Student: The target is a possible transcriptional regulator from Hyphomicrobiales.

Target sequence: MRIRQLEFFVAVCETGSITQAAARLNVAQPALGLQLKSLEDQLGVVLLERTRRGAVPTEAGVIFLEEARHIIRRLSEVRRRLREFAGRQPRTITLGLTPSLTTVLTGRLLEIVPERLSNVRLQIFEEFSHTLLDRLGRGHLDLALAYSVPDGLKLRRKPLLQEVLFFVCAPGSPFDHPQPLPFADLTEPNFVMPSERDFVRQLVEETMAANRMTLKVPYQVESMQAMKELIARGMACGILPFGTIARELEAGILTVRPIVSPAITRTLSMVWSKDVAPAPQERQLATIIEELLAVMCQEHPAFTAPGSALIVSEPK

Starting minibinder: MKKTRDEKRLLMLAIYYYTMKRLRKAKSKEELEEIIKEAVEELKDLPGKEYAIRRIREYAKSKM

Tutor: Every structure and binding outcome here is computed, and none is measured.

Student: The first step mutates the binder's leucine 13 to threonine. Leu13, in helix 1, packs against the target's Phe166 and Pro301. Good or bad for binding?

Tutor: Very bad, in the prediction, with no reliable placement on the target. Threonine is shorter and more polar, so it probably cannot fill this hydrophobic spot. The starting sequence remains the working design.

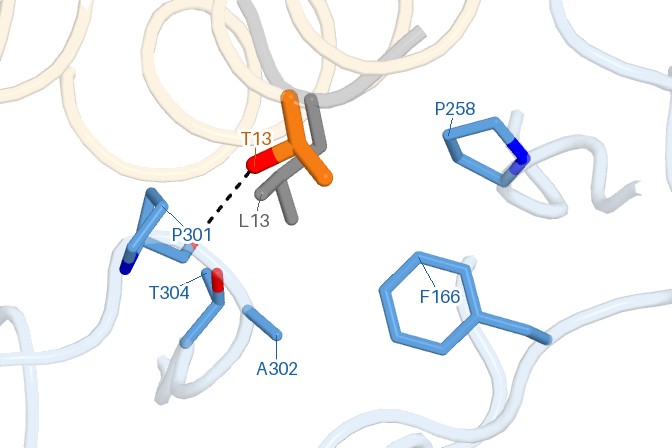
Leucine 13 to threonine near the target's Phe166 and Pro301, with the old side chain gray, the new one orange and target residues blue. Throughout, dashed lines are the polar contacts of just the one model drawn; the description keeps to bonds found in a majority of the models.

Student: Next come glutamate 7 to tyrosine and methionine 12 to glutamine. Glu7 grazes the target's Val260 and Ser261, and Met12 rests on its Pro301. Harmful or helpful?

Tutor: Harmful, apparently: the model finds no convincing pose. Glutamine may be a poorer partner for proline's nonpolar ring, but either mutation could be responsible.

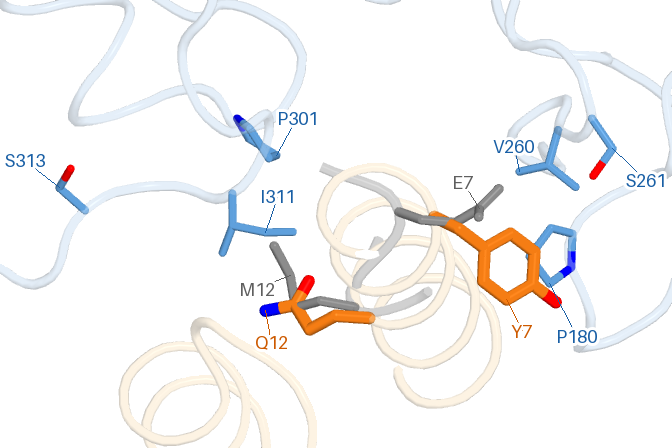
Glutamate 7 to tyrosine and methionine 12 to glutamine, with the target's Val260, Ser261 and Pro301.

Student: Take leucine 10 to valine, tyrosine 18 to lysine and lysine 21 to leucine. On the target, Leu10 meets Val164, Pro258 and Val260, Tyr18 meets His177 and Pro178, and Lys21 forms a salt bridge with Asp176. Is the binder stickier?

Tutor: No, it is predicted to be far less sticky, and its position is uncertain. It gives up hydrophobic reach, an aromatic ring and a charge pair at once, so the blame cannot be divided.

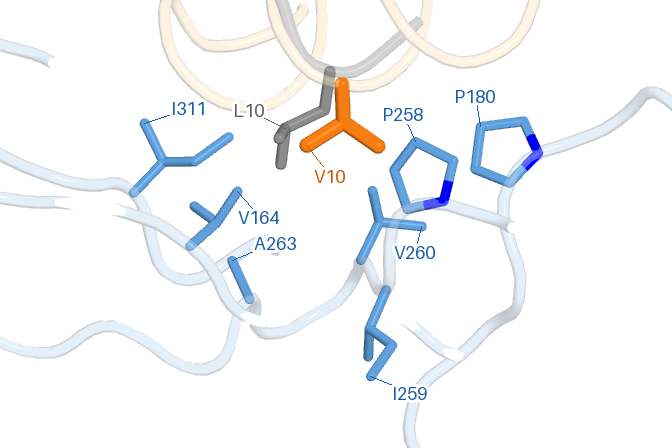
Leucine 10 to valine, laid onto the earlier design's pose, with the target's Val164, Pro258 and Val260.

Student: What about tyrosine 18 to arginine alone, at that contact with the target's His177 and Pro178? Good or bad?

Tutor: Very bad, by the prediction, again without a dependable pose. A flat ring probably suits Pro178 better than a flexible, charged chain, which would also fit the lysine result.

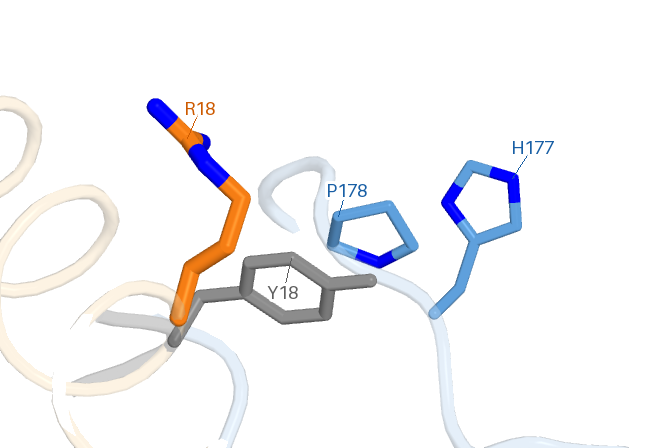
Tyrosine 18 to arginine beside the target's His177 and Pro178.

Student: Now arginine 9 to isoleucine, alanine 14 to serine and lysine 21 to glutamine. Arg9 hydrogen-bonds to the target's Pro301 backbone, Ala14 sits against its Pro180 and Pro258, and Lys21 pairs with its Asp176. Harmful or helpful?

Tutor: Neither, apparently, but the predicted pose is different. Ile9 now meets the target's Ala246 and Glu250, Ser14 meets His300, and Gln21 only brushes Pro258 and Val260. That tie says little about whether the original contacts are dispensable. The working design is unchanged.

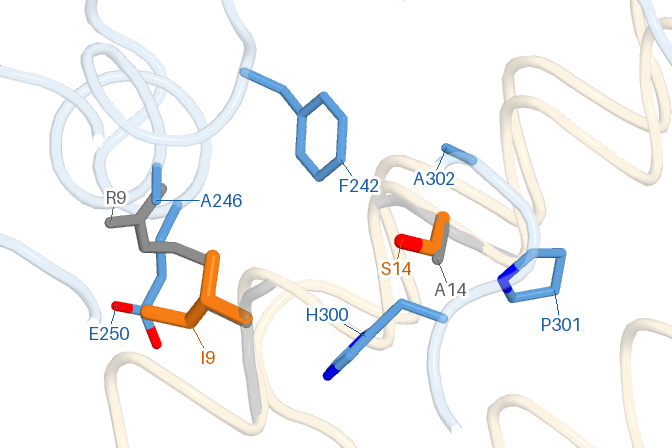
Alanine 14 to serine and arginine 9 to isoleucine, with the old binder laid onto the new pose, near the target's Ala246, Glu250 and His300.

Student: Tyr17 lies among the target's Phe166, Phe242, Leu249 and Val256. Does tyrosine 17 to phenylalanine make the binder stickier?

Tutor: Yes, stickier in the model, and it becomes the working design. Phe17 keeps those neighbors, and this greasy pocket probably prefers a ring with no hydroxyl to bury. The pose shifts too: the binder's Tyr18 leaves His177, and its Tyr51 moves from Glu299 and His300 toward Gln298.

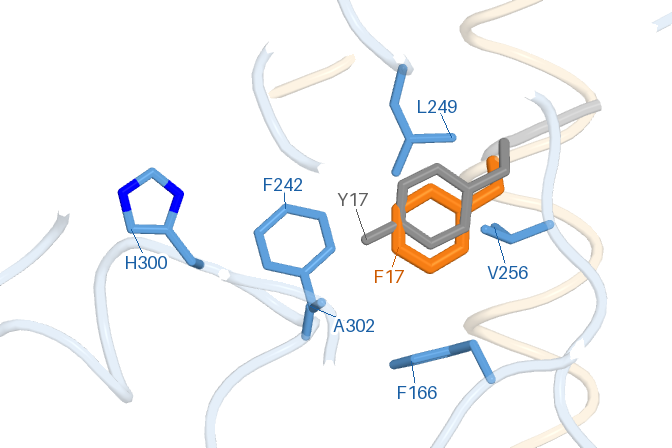
Tyrosine 17 to phenylalanine among the target's Phe166, Phe242, Leu249 and Val256.

Student: Then aspartate 6 to arginine with glutamate 7 to tyrosine. Asp6 now has no steady partner, and Glu7 skims the target's Ser261. Good or bad?

Tutor: Bad, as predicted, so both are dropped. Tyr7 packs against the target's Val260 and Arg6 grazes Ala263, which doesn't explain the decline. Tyr7 has now appeared in two losing pairs, though never alone.

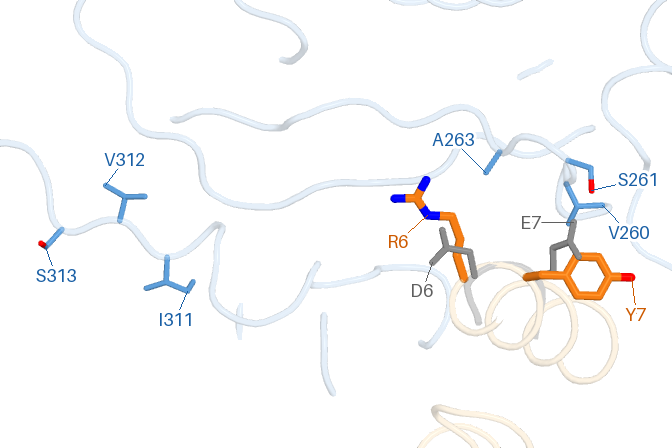
Aspartate 6 to arginine and glutamate 7 to tyrosine near the target's Val260, Ser261 and Ala263.

Student: Consider lysine 21 to arginine and tyrosine 51 to glutamine. Lys21 bridges to the target's Asp176, while Tyr51, in helix 3, leans on its Gln298. Harmful or helpful?

Tutor: Helpful, the prediction says, and both join the working design. Arg21 preserves the salt bridge. Gln51 hydrogen-bonds to the target's backbone at Cys297 and Gln298 and touches Pro301. A slimmer side chain may fit there better, although arginine could equally supply the gain.

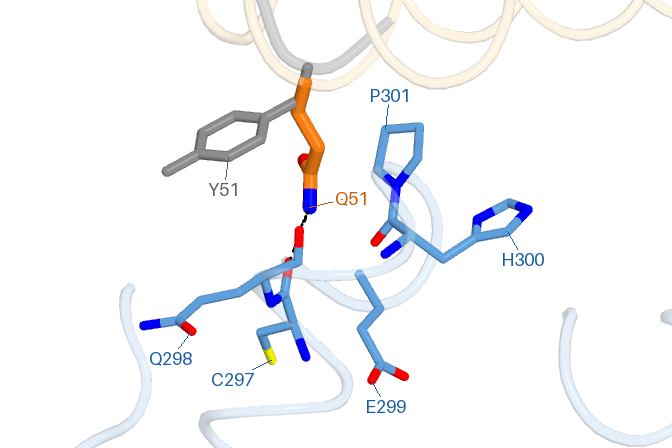
Tyrosine 51 to glutamine beside the target's Cys297, Gln298 and Pro301.

Student: Next are aspartate 6 to tyrosine, leucine 13 to alanine and arginine 24 to methionine. On the target, Asp6 now touches Pro306 and bonds to the Gly307 backbone, Leu13 meets Phe166, Pro301 and Ala302, and Arg24 bonds to the backbone of Leu249 and Glu250. Stickier?

Tutor: No, the model has it far less sticky. Tyr6 and Met24 retain some packing but lose the hydrogen bonds, and Ala13 hardly reaches the target. The pose shifts, taking the binder's Met12 and Tyr16 off Pro301. Shrinking Leu13 is a likely contributor, given the first step.

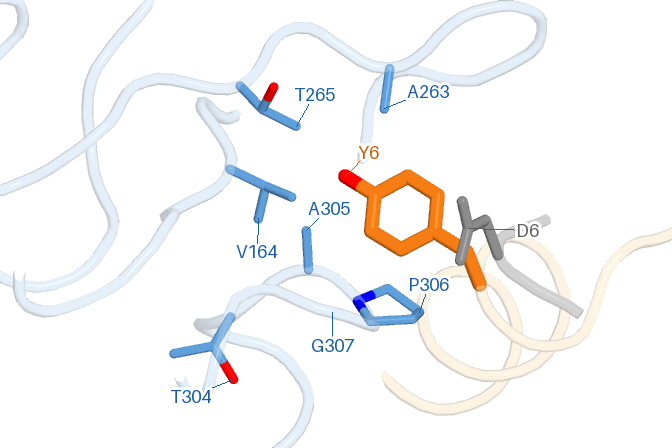
Aspartate 6 to tyrosine near the target's Pro306 and Gly307.

Student: How about aspartate 6 to proline, arginine 9 to aspartate and tyrosine 16 to phenylalanine? Asp6 holds the target's Pro306 and Gly307, Arg9 bonds to its backbone at Pro301 and Thr304, and Tyr16 covers its His300 and Pro301. Good or bad?

Tutor: Bad for predicted binding. Phe16 keeps its partners, but Pro6 has no lasting contact and Asp9 merely touches the target's Leu310. Aspartate cannot donate hydrogen bonds to backbone carbonyls as arginine does, which may be part of the cost.

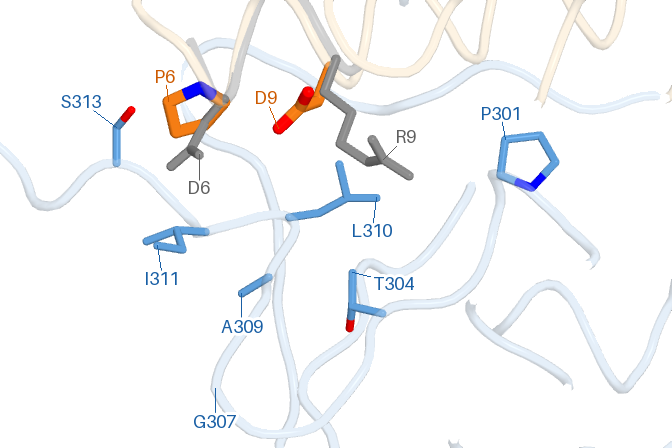
Arginine 9 to aspartate and aspartate 6 to proline, with the target's Pro301, Thr304, Gly307 and Leu310.

Student: Now arginine 24 to glutamate and arginine 55 to lysine. Arg24 bonds to the target's backbone at Leu249 and Glu250; Arg55, in helix 3, bonds to its Glu299 backbone and touches His300. Harmful or helpful?

Tutor: Harmful, going by the model. Lys55 keeps both contacts, and the binder's Arg21 picks up Thr255, but Glu24 scarcely touches the target. I suspect position 24, which loses its hydrogen bonds and brings a negative charge near Glu250, though neither mutation appears alone.

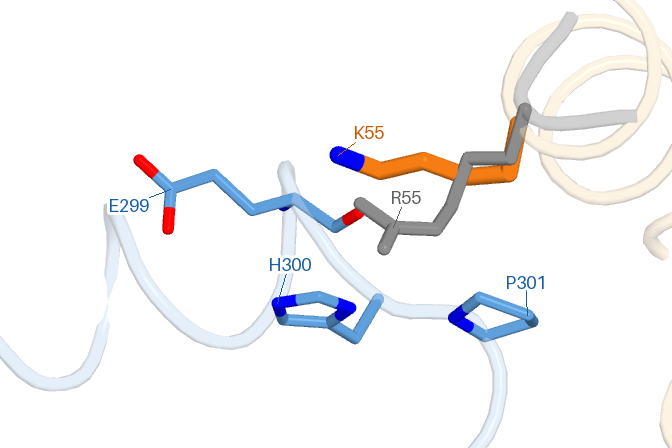
Arginine 55 to lysine beside the target's Glu299, His300 and Pro301.

Student: Take aspartate 6 to glutamate, leucine 10 to methionine and glutamine 51 to leucine. On the target, Asp6 holds Pro306 and Gly307, Leu10 meets Val164, Pro258, Val260 and Pro306, and Gln51 bonds to the backbone of Cys297 and Gln298. Stickier?

Tutor: Yes, predicted stickier, and all three enter the working design. Glu6 bonds to the target's Ala263 backbone, and Met10 keeps the hydrophobic patch while trading Pro306 for Ala263. Leu51 exchanges hydrogen bonds for packing along Gln298 to Pro301. The binder's Glu7 also settles on Val260, and its Leu13 on Pro258. Closer packing plausibly helps, but the credit belongs to the set.

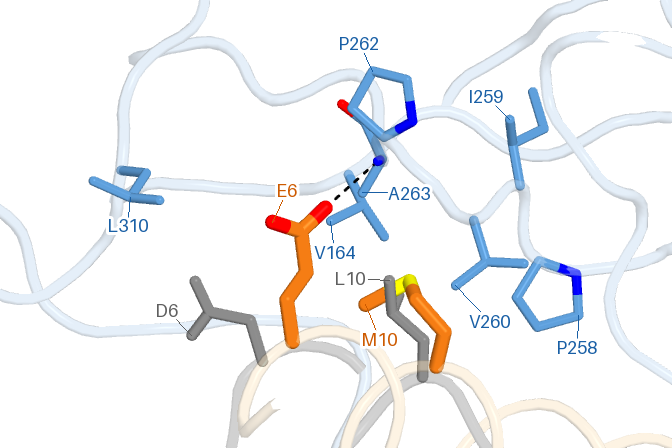
Leucine 10 to methionine and aspartate 6 to glutamate, with the target's Val164, Pro258, Val260 and Ala263.

Student: Then leucine 13 to threonine, arginine 24 to phenylalanine and leucine 51 to alanine. On the target, Leu13 meets Phe166, Pro258 and Pro301, Arg24 bonds to the Leu249 backbone, and Leu51 lies along Gln298 to Pro301. Good or bad?

Tutor: Very bad, in the computed result. Thr13 still touches Phe166 and Pro258 and even bonds to the Pro301 backbone. Phe24 rests on Ala251 and Gly252 without a hydrogen bond, Ala51 makes only faint contact, and Glu6 loses Ala263. Lost hydrophobic bulk probably matters, since Thr13 also fares poorly alone.

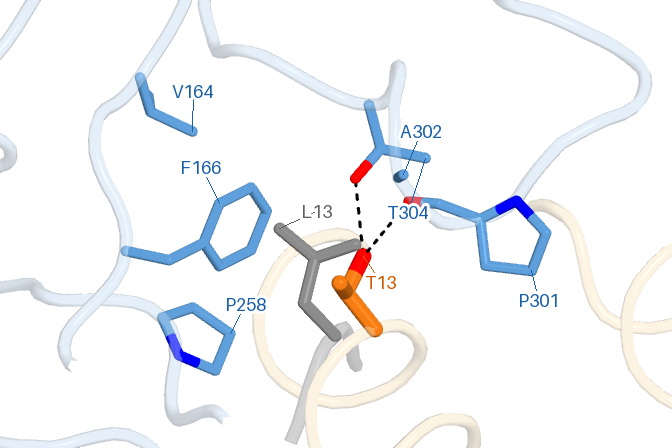
Leucine 13 to threonine among the target's Phe166, Pro258 and Pro301.

Student: What of arginine 21 to alanine and arginine 55 to tyrosine? Arg21 pairs with the target's Asp176 and bonds to Thr255, while Arg55 bonds to its Glu299 backbone. Harmful or helpful?

Tutor: Very harmful, the prediction suggests. Tyr55 keeps the backbone bond and packs along Glu299 to Pro301, whereas Ala21 has no stable contact. The missing salt bridge is a natural suspect in this pose, but tyrosine may also disturb its neighbors, as the binder's Arg54 loses its bond to Gln298.

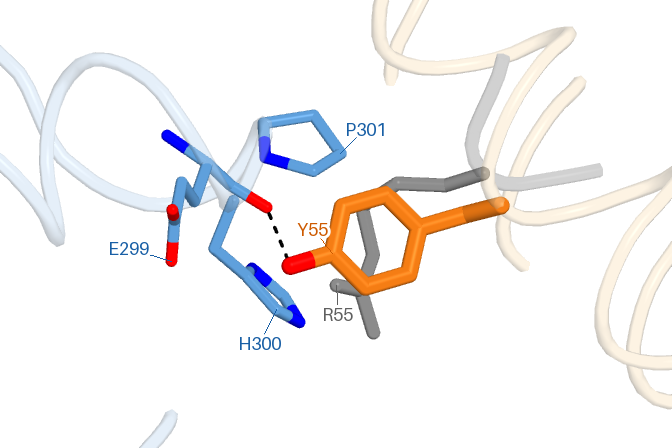
Arginine 55 to tyrosine beside the target's Glu299, His300 and Pro301.

Student: Consider tyrosine 16 to phenylalanine, phenylalanine 17 to tyrosine and leucine 51 to tyrosine. On the target, Tyr16 covers His300 and Pro301, Phe17 fills the Phe166 pocket and reaches His300, and Leu51 spans Gln298 to Pro301. Stickier?

Tutor: No, less sticky in the model. Phe16 loses His300, Tyr17 loses Leu249 and His300, and Tyr51 touches only Glu299. Restoring the hydroxyl at 17 probably contributes, since removing it alone is favorable.

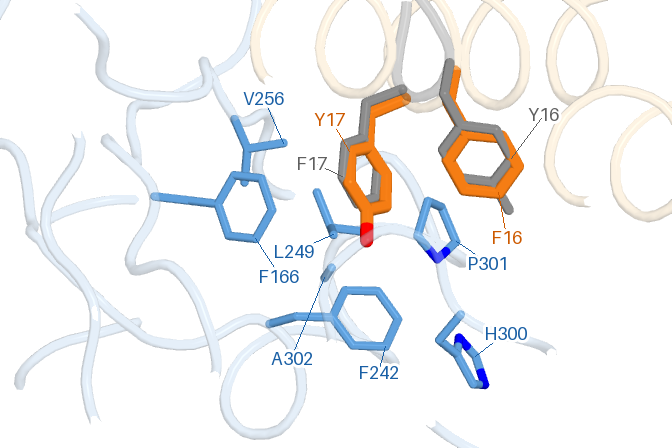
Phenylalanine 17 to tyrosine and tyrosine 16 to phenylalanine, with the target's Phe166, Leu249, His300 and Pro301.

Student: Which design comes out best overall?

Tutor: The working design with Glu6, Met10, Phe17, Arg21 and Leu51. It is predicted to bind far better than the start, with a confidently modelled interface.

Final sequence: MKKTREEKRMLMLAIYFYTMRRLRKAKSKEELEEIIKEAVEELKDLPGKELAIRRIREYAKSKM

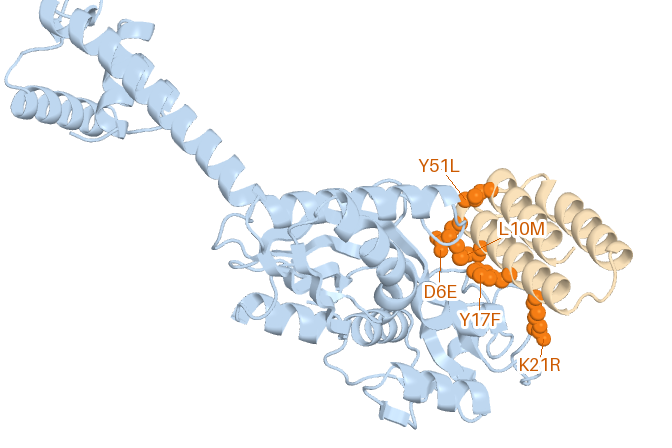
The final complex, with the target pale blue, the binder pale orange and side chains that differ from the start as orange spheres.

Student: So what does this target want from a binder?

Tutor: The predictions favor a hydrophobic face on helix 1. The clearest preferences, from single mutations, are leucine at 13 against the target's Phe166 and Pro301, phenylalanine at 17 in the pocket of Phe166, Phe242, Leu249 and Val256, and tyrosine at 18 on Pro178.

Combined mutations give softer evidence for methionine at 10 near the target's Val164 and Val260, and leucine at 51 along Gln298 to Pro301. Around these, the predictions favor arginine at 21 for the target's Asp176, glutamate at 6 near Ala263, and arginines at 9, 24 and 55 bonding to its backbone.

They disfavor a small or polar residue at 13, a hydroxyl on the ring at 17 and a positive charge at 18. Less certainly, they argue against tyrosine at 7, alanine or tyrosine at 51, an uncharged residue at 21 in this pose, and an acid at 9 or 24.